Fitting a nanobody to an Amycolatopsis anti-sigma factor antagonist

A surface rich in alanine and glycine gives a binder little to hold. On this anti-sigma factor antagonist from Amycolatopsis, the site combined a helical face of such small residues with neighboring strands and a short loop. The chemical problem was to cover those shallow, nonpolar patches while satisfying the polar groups around them.

Target sequence: MRQWPVGCRGATEIAITVRQIDDSAVVVAVRGEIDSTNAEALSGALSAALPGTARMIVDFGEVTFCGSSGLRVLVLAREACAARGTGFLVLPSPVVRRAVTMCELDRVLPLASEDETVTTRLTGHS

Starting nanobody, a 114-residue VHH: DVQLQESGGGLVQAGGSLRLSCAASGSISSMKVTGWWRQAPGKEREFVARILGNGSTNLADSVKGRFTISIDSAENTLALQMNRLKPEDTAVYYCFAFFNGNYWGQGTQVTVSS

Predicted structure:
Amino acid sequence: MRQWPVGCRGATEIAITVRQIDDSAVVVAVRGEIDSTNAEALSGALSAALPGTARMIVDFGEVTFCGSSGLRVLVLAREACAARGTGFLVLPSPVVRRAVTMCELDRVLPLASEDETVTTRLTGHS
Amino acid sequence: DVQLQESGGGLVQAGGSLRLSCAASGSISSMKVTGWWRQAPGKEREFVARILGNGSTNLADSVKGRFTISIDSAENTLALQMNRLKPEDTAVYYCFAFFNGNYWGQGTQVTVSS
């Protein structure tokens, strides 16, 4: 009897951390794959970190997949930041940069350049 | 699942103090974000204070200098000390936590009489 392969992929794993890096900026860092099963948790973390914050940095440097639900969370977070006068910046992985470009969101989502990413991570100790 | 339960609300005269507590079924010190939001009648829920996992705190401008947020690891509770209360602090206060999802308490009423 051939054994059925039990899900090559169980529940999608995602790791989210939230850190204050100075008196006015917060970093929400994500590692793993973002899809519809975990996008709401990410949205919640961003919403929880936003009030009282002058600059929000979303570090997707260790994100290995970002589906449409993850991109939607980023767009909504940018809009929420804009409504409050909070700065917003995404530190992308190559996968995230490609996803943003393919969905034509590069004029909507501020993505850090490679230089900005390195500089931001050195100062934030990411 | 994290379950949150607020206590300590009530009626207090302007200028008085109250201490809210939030008990959690999971370890509060392991949460990524914990905090307090409030909602006054006819208004949207608004941020009051939060603590991040690394201990960093942030308070809304309207409560800075009057409110203090803290975690008691031994009791596994999140606390909000509210001093010099004003009528505009009247609201339902909600405990909030983020760990692997968003968790809200049911809320506790704080009423500040003038």

Residues are numbered sequentially along each chain, without an antibody numbering scheme. All structures here were computed, so every effect on binding is a prediction and none is a measurement.

In the starting model, the nanobody's CDR1 reached target I16, V18 and A48. CDR2 spanned the strand from V18 to Q20 and the end of the helix, CDR3 lay mainly along that helix, and framework residues W37 and F47 touched target A48 and P51, respectively. Each mutant was made from the best design so far, called the template, and compared with it. Replacements always refer to the nanobody.

Mutant 1. The first replacements were V33P/N58D. V33 in CDR1 had rested against target V18 and A48, and N58 in CDR2 had hydrogen-bonded to the backbone of target G52. Our model estimated that the pair greatly diminished binding, and the template stayed. No reliable pose emerged. Proline restricts a backbone and aspartate lacks asparagine's hydrogen-bond donor, so either could have been responsible.

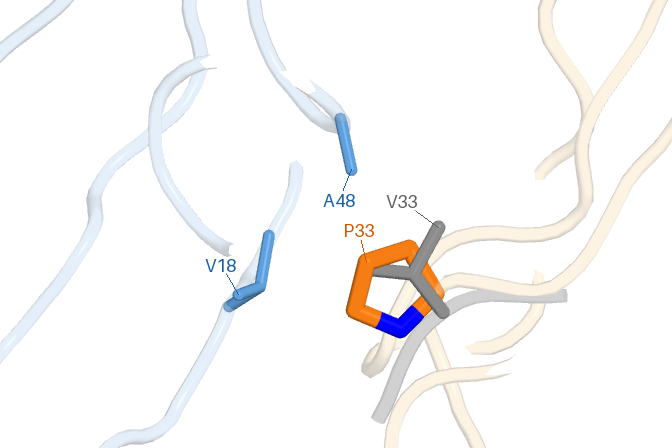
V33P laid onto the template's pose near target V18 and A48, with the old side chain gray, the new one orange and target residues blue. The close-ups each come from a single predicted structure, whose polar contacts are dashed; the text counts only contacts that most of the models share.

Mutant 2. N58L/F98Y changed the same asparagine along with F98 in CDR3, which had lain against target I16, A41 and A45. The combination was predicted to be highly unfavorable for binding and was dropped. The complex could not be modeled with confidence. Leucine could not supply the hydrogen bond to G52, and tyrosine brought a hydroxyl to a nonpolar patch, but the two effects were not separable.

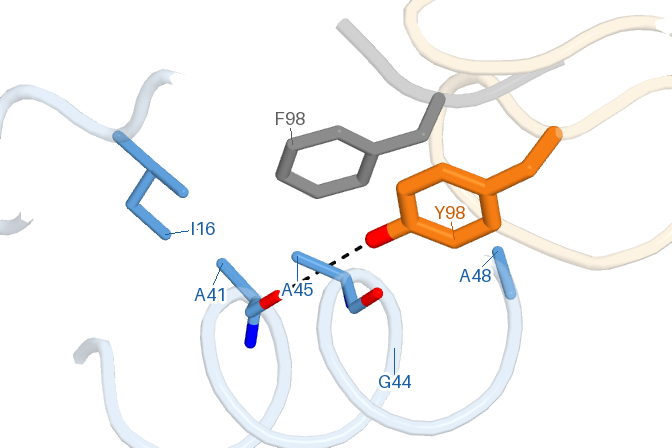
F98Y with target I16, A41, G44, A45 and A48.

Mutant 3. N58K/N102D again replaced the partner of target G52, this time with N102, a CDR3 residue that had leaned on target G44. The calculations suggested a binder far less potent than the template, which was retained. The mutant found no dependable placement. Both replacements put a charge where a neutral amide had met the target, which may have been costly.

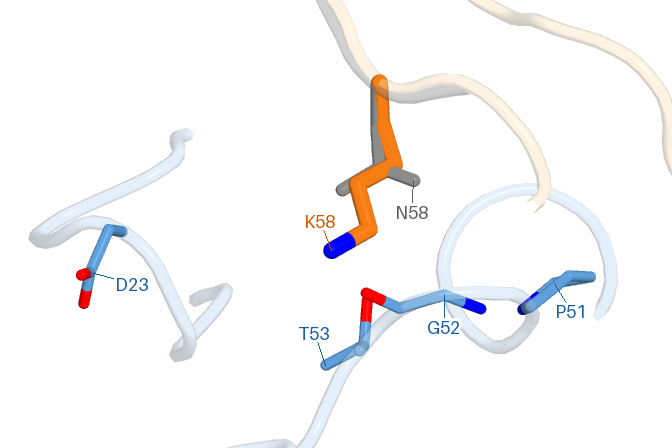
N58K superimposed on the template's pose, near target D23, P51, G52 and T53.

Mutant 4. R50K/N102S paired a CDR2 replacement with another change beside target G44. R50 had hydrogen-bonded to the backbone of target A48, A49 and P51, as well as to T53, and had pressed against A49. Predicted binding improved, and this mutant became the template. K50 kept all of those contacts except the bond to T53, while S102 only grazed G44. Elsewhere, nanobody K32 settled against target I16, N54 met target R19, and G53 formed a backbone-to-backbone hydrogen bond with target V18. Lysine's compact ammonium group suits a cluster of carbonyls at a helix end, and the smaller side chains may have let the nanobody sit closer, though neither could be credited alone.

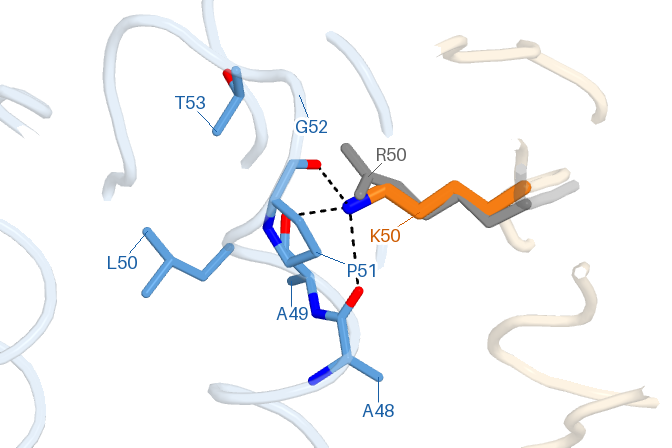
R50K beside the target stretch from A48 to T53.

Mutant 5. G53S added a side chain to the CDR2 glycine whose backbone had paired with target V18. With this replacement, binding was expected to be much poorer, so glycine stayed. Yet S53 preserved the pairing and added a further hydrogen bond to the V18 backbone. The contacts did not explain the loss. Possibly the loop needed a conformation that glycine adopts more easily than other residues.

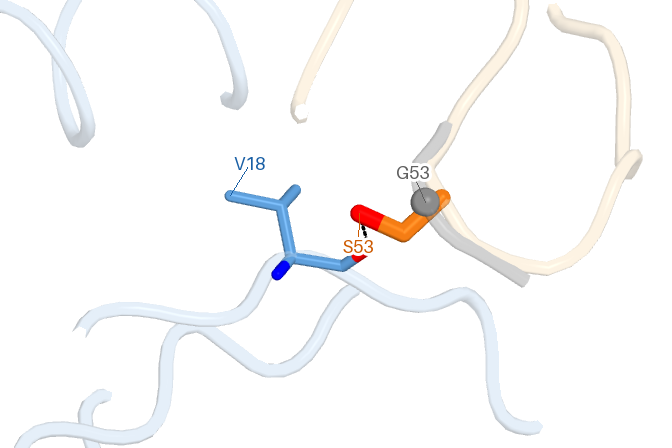
G53S next to target V18.

Mutant 6. K50R/L52E restored the original arginine at the helix end and replaced L52 in CDR2, which had nestled among target V18, R19, Q20 and V26. Swapping these in left a far weaker predicted binder, and it was discarded. There was no trustworthy pose to inspect. Arginine had been compatible with the starting complex, so suspicion fell mainly on placing a carboxylate against the two valines.

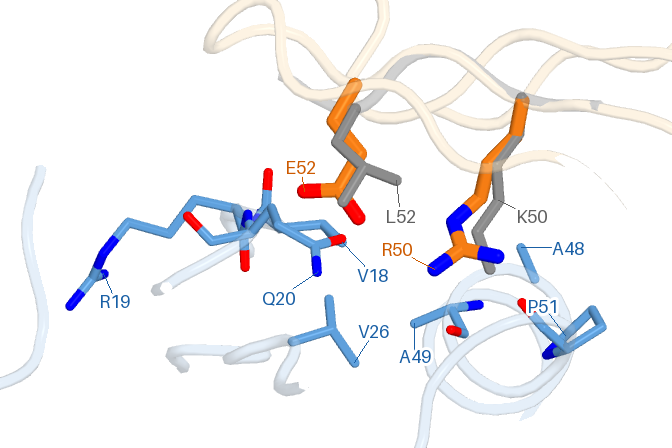
K50R/L52E overlaid on the template's pose, with target V18, R19, Q20, V26, A48, A49 and P51.

Mutant 7. K32R/G53Q altered two residues facing the target strand. K32 in CDR1 had both touched I16 and hydrogen-bonded to its backbone, and G53 had paired with V18. The model estimated that binding diminished, and the template was unchanged. R32 kept the hydrogen bond but shifted its packing to V18, while Q53 bonded to V18 as serine had. Nanobody K50 lost its bond to target A48, suggesting that a disturbance at the strand had spread to the helix.

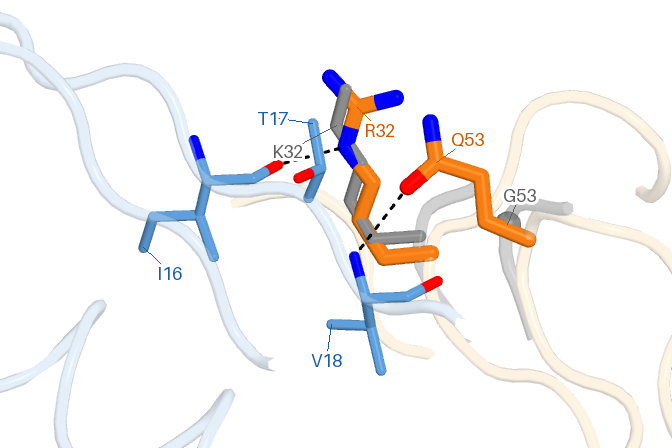
K32R/G53Q along target I16, T17 and V18.

Mutant 8. F98L/S102G shrank two CDR3 side chains. In this template F98 had covered target A41, G44 and A45, while S102 had scarcely reached G44. The pair was strongly unfavorable for predicted binding and was set aside. L98 touched only A45, G102 made no lasting contact, and nanobody L52 slipped off target V18. A flat ring probably covered the shallow helix face better than a branched chain, although added flexibility from glycine could also have mattered.

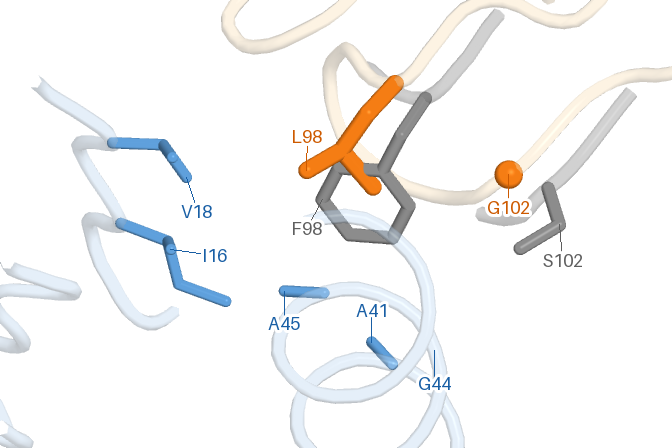
F98L/S102G with target I16, V18, A41, G44 and A45.

Mutant 9. K32L/T34V made CDR1 more hydrophobic. K32 had supplied packing and a backbone hydrogen bond at target I16, whereas T34 had no consistent target contact. The modeled mutant appeared much less potent than the template and was not kept. L32 still touched I16 but could not make the hydrogen bond, V34 stayed clear of the target, and nanobody K50 again let go of A48. Losing lysine's polar tip was a plausible cause, though this pair did not isolate it.

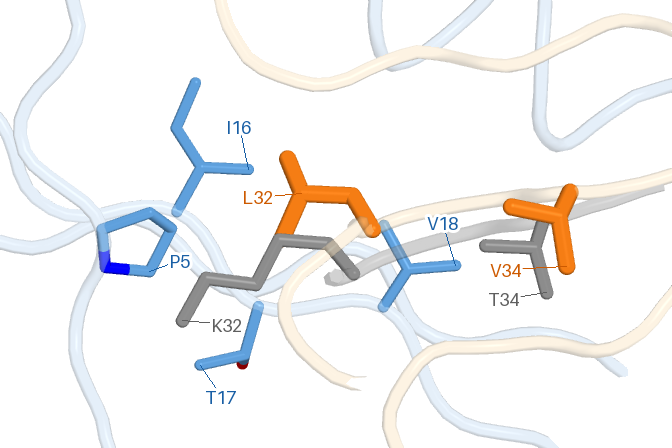
K32L/T34V near target P5, I16, T17 and V18.

Mutant 10. S102D replaced the CDR3 serine that had just brushed target G44. Computed binding deteriorated sharply, and serine remained. As with the aspartate in mutant 3, no convincing pose was found. Neutral asparagine and serine had both been accommodated here, so the likely problem was a negative charge near a helix face that offered it no partner.

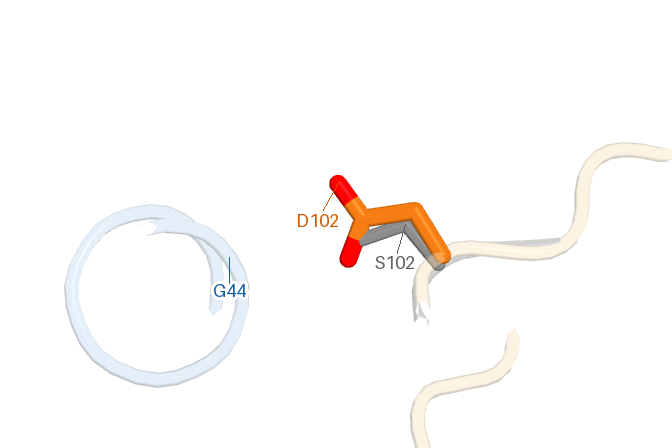
S102D placed on the template's pose beside target G44.

Mutant 11. S30D changed a CDR1 serine that had made no steady contact with the target. With this replacement, binding was predicted to be better, and D30 joined the template. The aspartate made no steady contact either, so the interface offered no direct explanation. An effect on loop shape or longer-range electrostatics was possible.

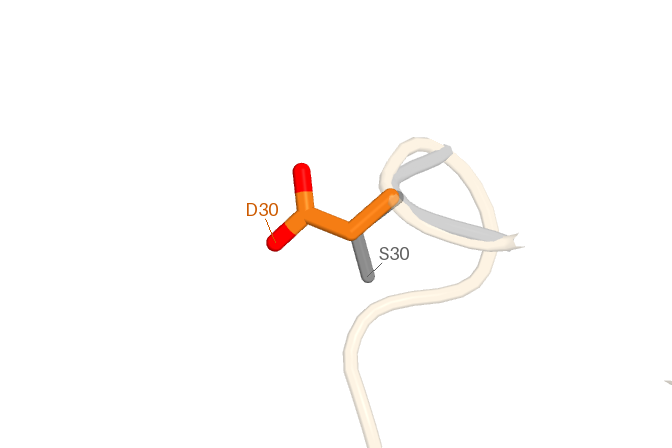
S30D, with no target residue close enough to be drawn.

Mutant 12. G53A/F98L replaced the glycine paired with target V18 and the ring that now spanned target I16, A41, G44 and A45. Swapping in the pair gave a weaker binder in the prediction, so the template stood. A53 lost touch with the target, and L98 again reached only A45. Nanobody F47 also came off target G52, and N54 off R19. Both replacements gave up contacts, and either may have loosened the fit.

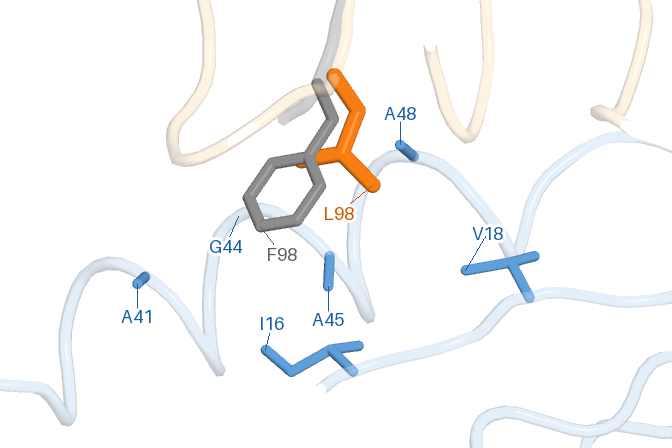
F98L with target I16, V18, A41, G44, A45 and A48.

Mutant 13. K50Y/L52D changed the lysine bonded to the backbone of target A48, A49 and P51, together with the leucine lying across V18, R19, Q20 and V26. Our model estimated a steep fall in binding, and neither replacement was adopted. It could not place the mutant reliably. Tyrosine seemed a poor substitute for a cation among carbonyls, and aspartate, like glutamate earlier, put a charge on a partly greasy patch.

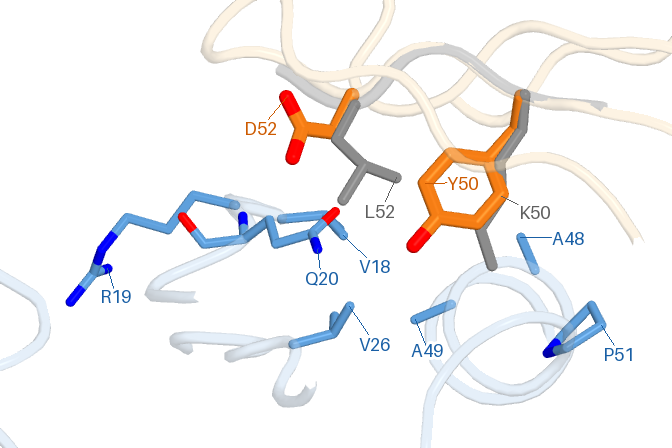
K50Y/L52D laid onto the template's pose, with target V18, R19, Q20, V26, A48, A49 and P51.

Mutant 14. K32L was tried by itself, in a template where K32 had rested on target I16 without its earlier hydrogen bond. It was predicted to be very unfavorable for binding, and lysine was kept. L32 touched both I16 and V18, but nanobody F98 shifted from I16 to A48, and K50 lost its bond to A48. Leucine thus did harm without T34V. Lysine's slender chain may have fitted against I16 without displacing its neighbors, as branched or broader side chains could not.

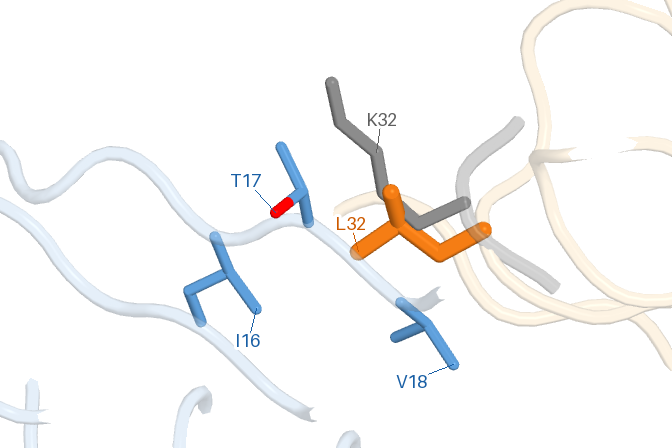
K32L along target I16, T17 and V18.

Mutant 15. N100E replaced a CDR3 asparagine that had only skimmed target A41. The calculations pointed to a much less potent binder, and the template held. E100 touched A41 just as lightly, so contacts did not account for the difference. The new charge or a change in the loop's preferred shape might have done so.

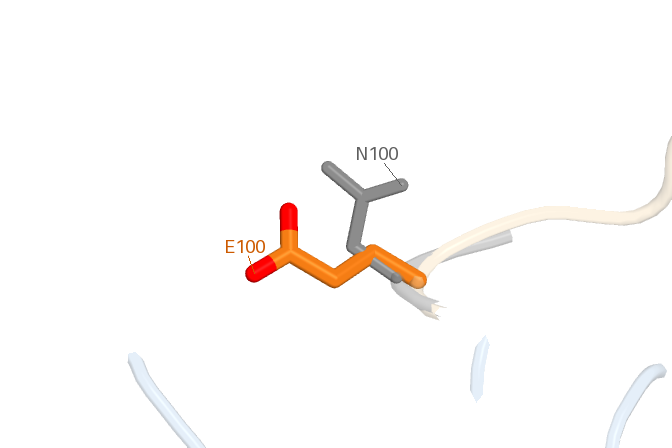
N100E, with no target residue near enough to be shown.

Mutant 16. F98K/N100L replaced the ring covering target I16, A41, G44 and A45, along with the asparagine at the edge of A41. Predicted binding deteriorated severely, and the mutant was abandoned. No credible pose was obtained. Exchanging an aromatic surface for a charged chain on that nonpolar patch was a likely cause, though L100 may have contributed.

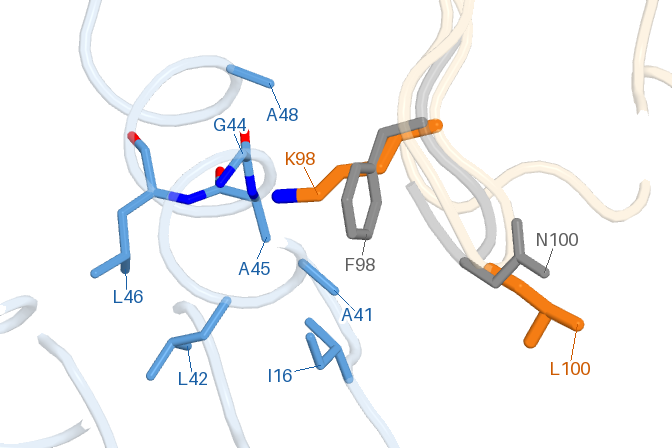
F98K/N100L superimposed on the template's pose, with target I16, A41, L42, G44, A45, L46 and A48.

Mutant 17. N54K/N100I combined another replacement beside target A41 with one in CDR2, where N54 had lain against target R19 and hydrogen-bonded to the backbone of Q20. With both made, binding was expected to be far poorer, and the template was left as it was. K54 had no stable contact, and I100 reached target V6. Nanobody K32 came off I16, L52 came off R19, and K50 traded its bond to A48 for one to T53, while F98 picked up A48. Repulsion between K54 and R19 may have shifted the pose, but so might the isoleucine.

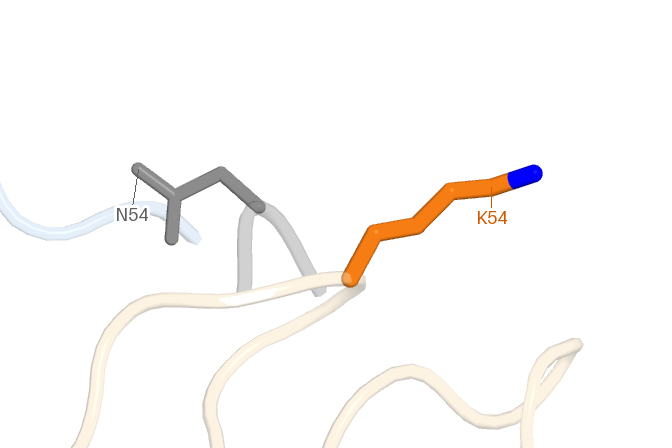
N54K, with the template laid onto the mutant's pose and no target residue close enough to be drawn.

Mutant 18. N54D/S56A changed two CDR2 residues. N54 had contacted target R19 and the Q20 backbone, and S56 had rested on Q20. Swapping them in produced a stronger predicted binder, which became the template. D54 and A56 made the same contacts as their predecessors. A negative charge beside R19 could have helped, consistent with lysine's retreat from that position, but no salt bridge was identified and alanine's share was unknown.

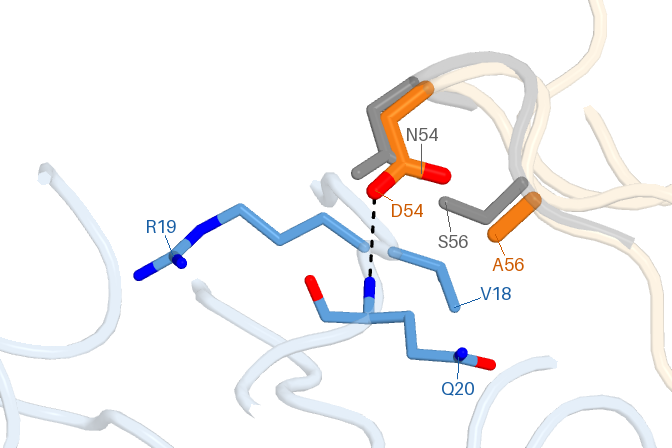
N54D/S56A beside target V18, R19 and Q20.

Mutant 19. K32F/F98V replaced two residues that had both touched target I16, with F98 also covering A41, G44 and A45. The model estimated that binding was greatly diminished, and the pair was rejected. The mutant had no well-defined pose. Valine was probably too short to span the helix face, and a ring at position 32 may have crowded the strand.

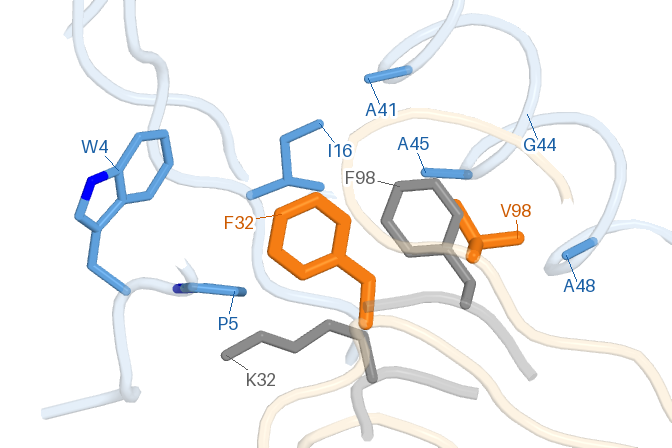
K32F/F98V with target W4, P5, I16, A41, G44, A45 and A48.

The best design overall was mutant 18, carrying S30D/R50K/N54D/S56A/N102S. It was predicted to bind far better than the starting nanobody, and its interface was modeled with confidence.

Final sequence: DVQLQESGGGLVQAGGSLRLSCAASGSISDMKVTGWWRQAPGKEREFVAKILGDGATNLADSVKGRFTISIDSAENTLALQMNRLKPEDTAVYYCFAFFNGSYWGQGTQVTVSS

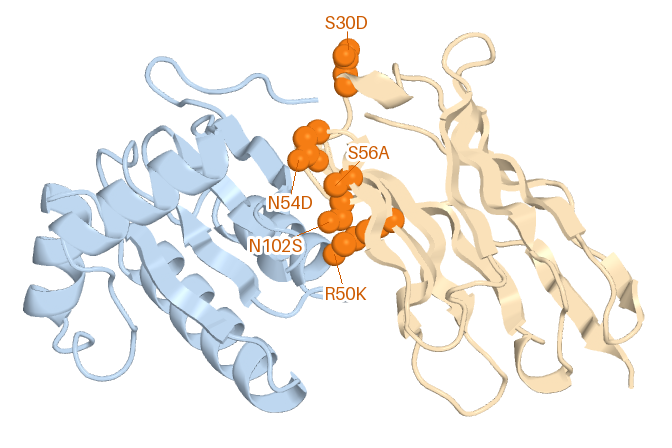
The whole final complex, with the target pale blue, the nanobody pale orange and side chains that differ from the start shown as orange spheres.

The predictions favored nonpolar cover for the target's helix and a cation at its end. Nanobody F98 spread over target I16, A41, G44 and A45, while V33 and F96 met A48. K50 bonded to the backbone of target A48, A49 and P51, and F47 lay against P51 and G52. Every mutant that replaced F98 fared worse, although each carried a second replacement.

Along the target strand, the models favored a slender lysine at nanobody position 32 against I16, a hydrophobic leucine at 52 across V18, R19, Q20 and V26, and glycine at 53 for backbone pairing with V18. Aspartate at 54 and alanine at 56 were favored together beside R19 and Q20. N58 ended up bonded to target Q20 and touching G52, and D30 helped without a steady contact.

The clearest things to avoid, each predicted to be damaging on its own, were leucine at 32, serine at 53, glutamate at 100 and aspartate at 102. Acidic residues at 52, lysine at 54 and replacements of N58 were also disfavored, but only in pairs. Overall, the predictions favored small neutral residues at the CDR3 edge and a preserved fit between strand and helix, since an extra local contact did not ensure a better design.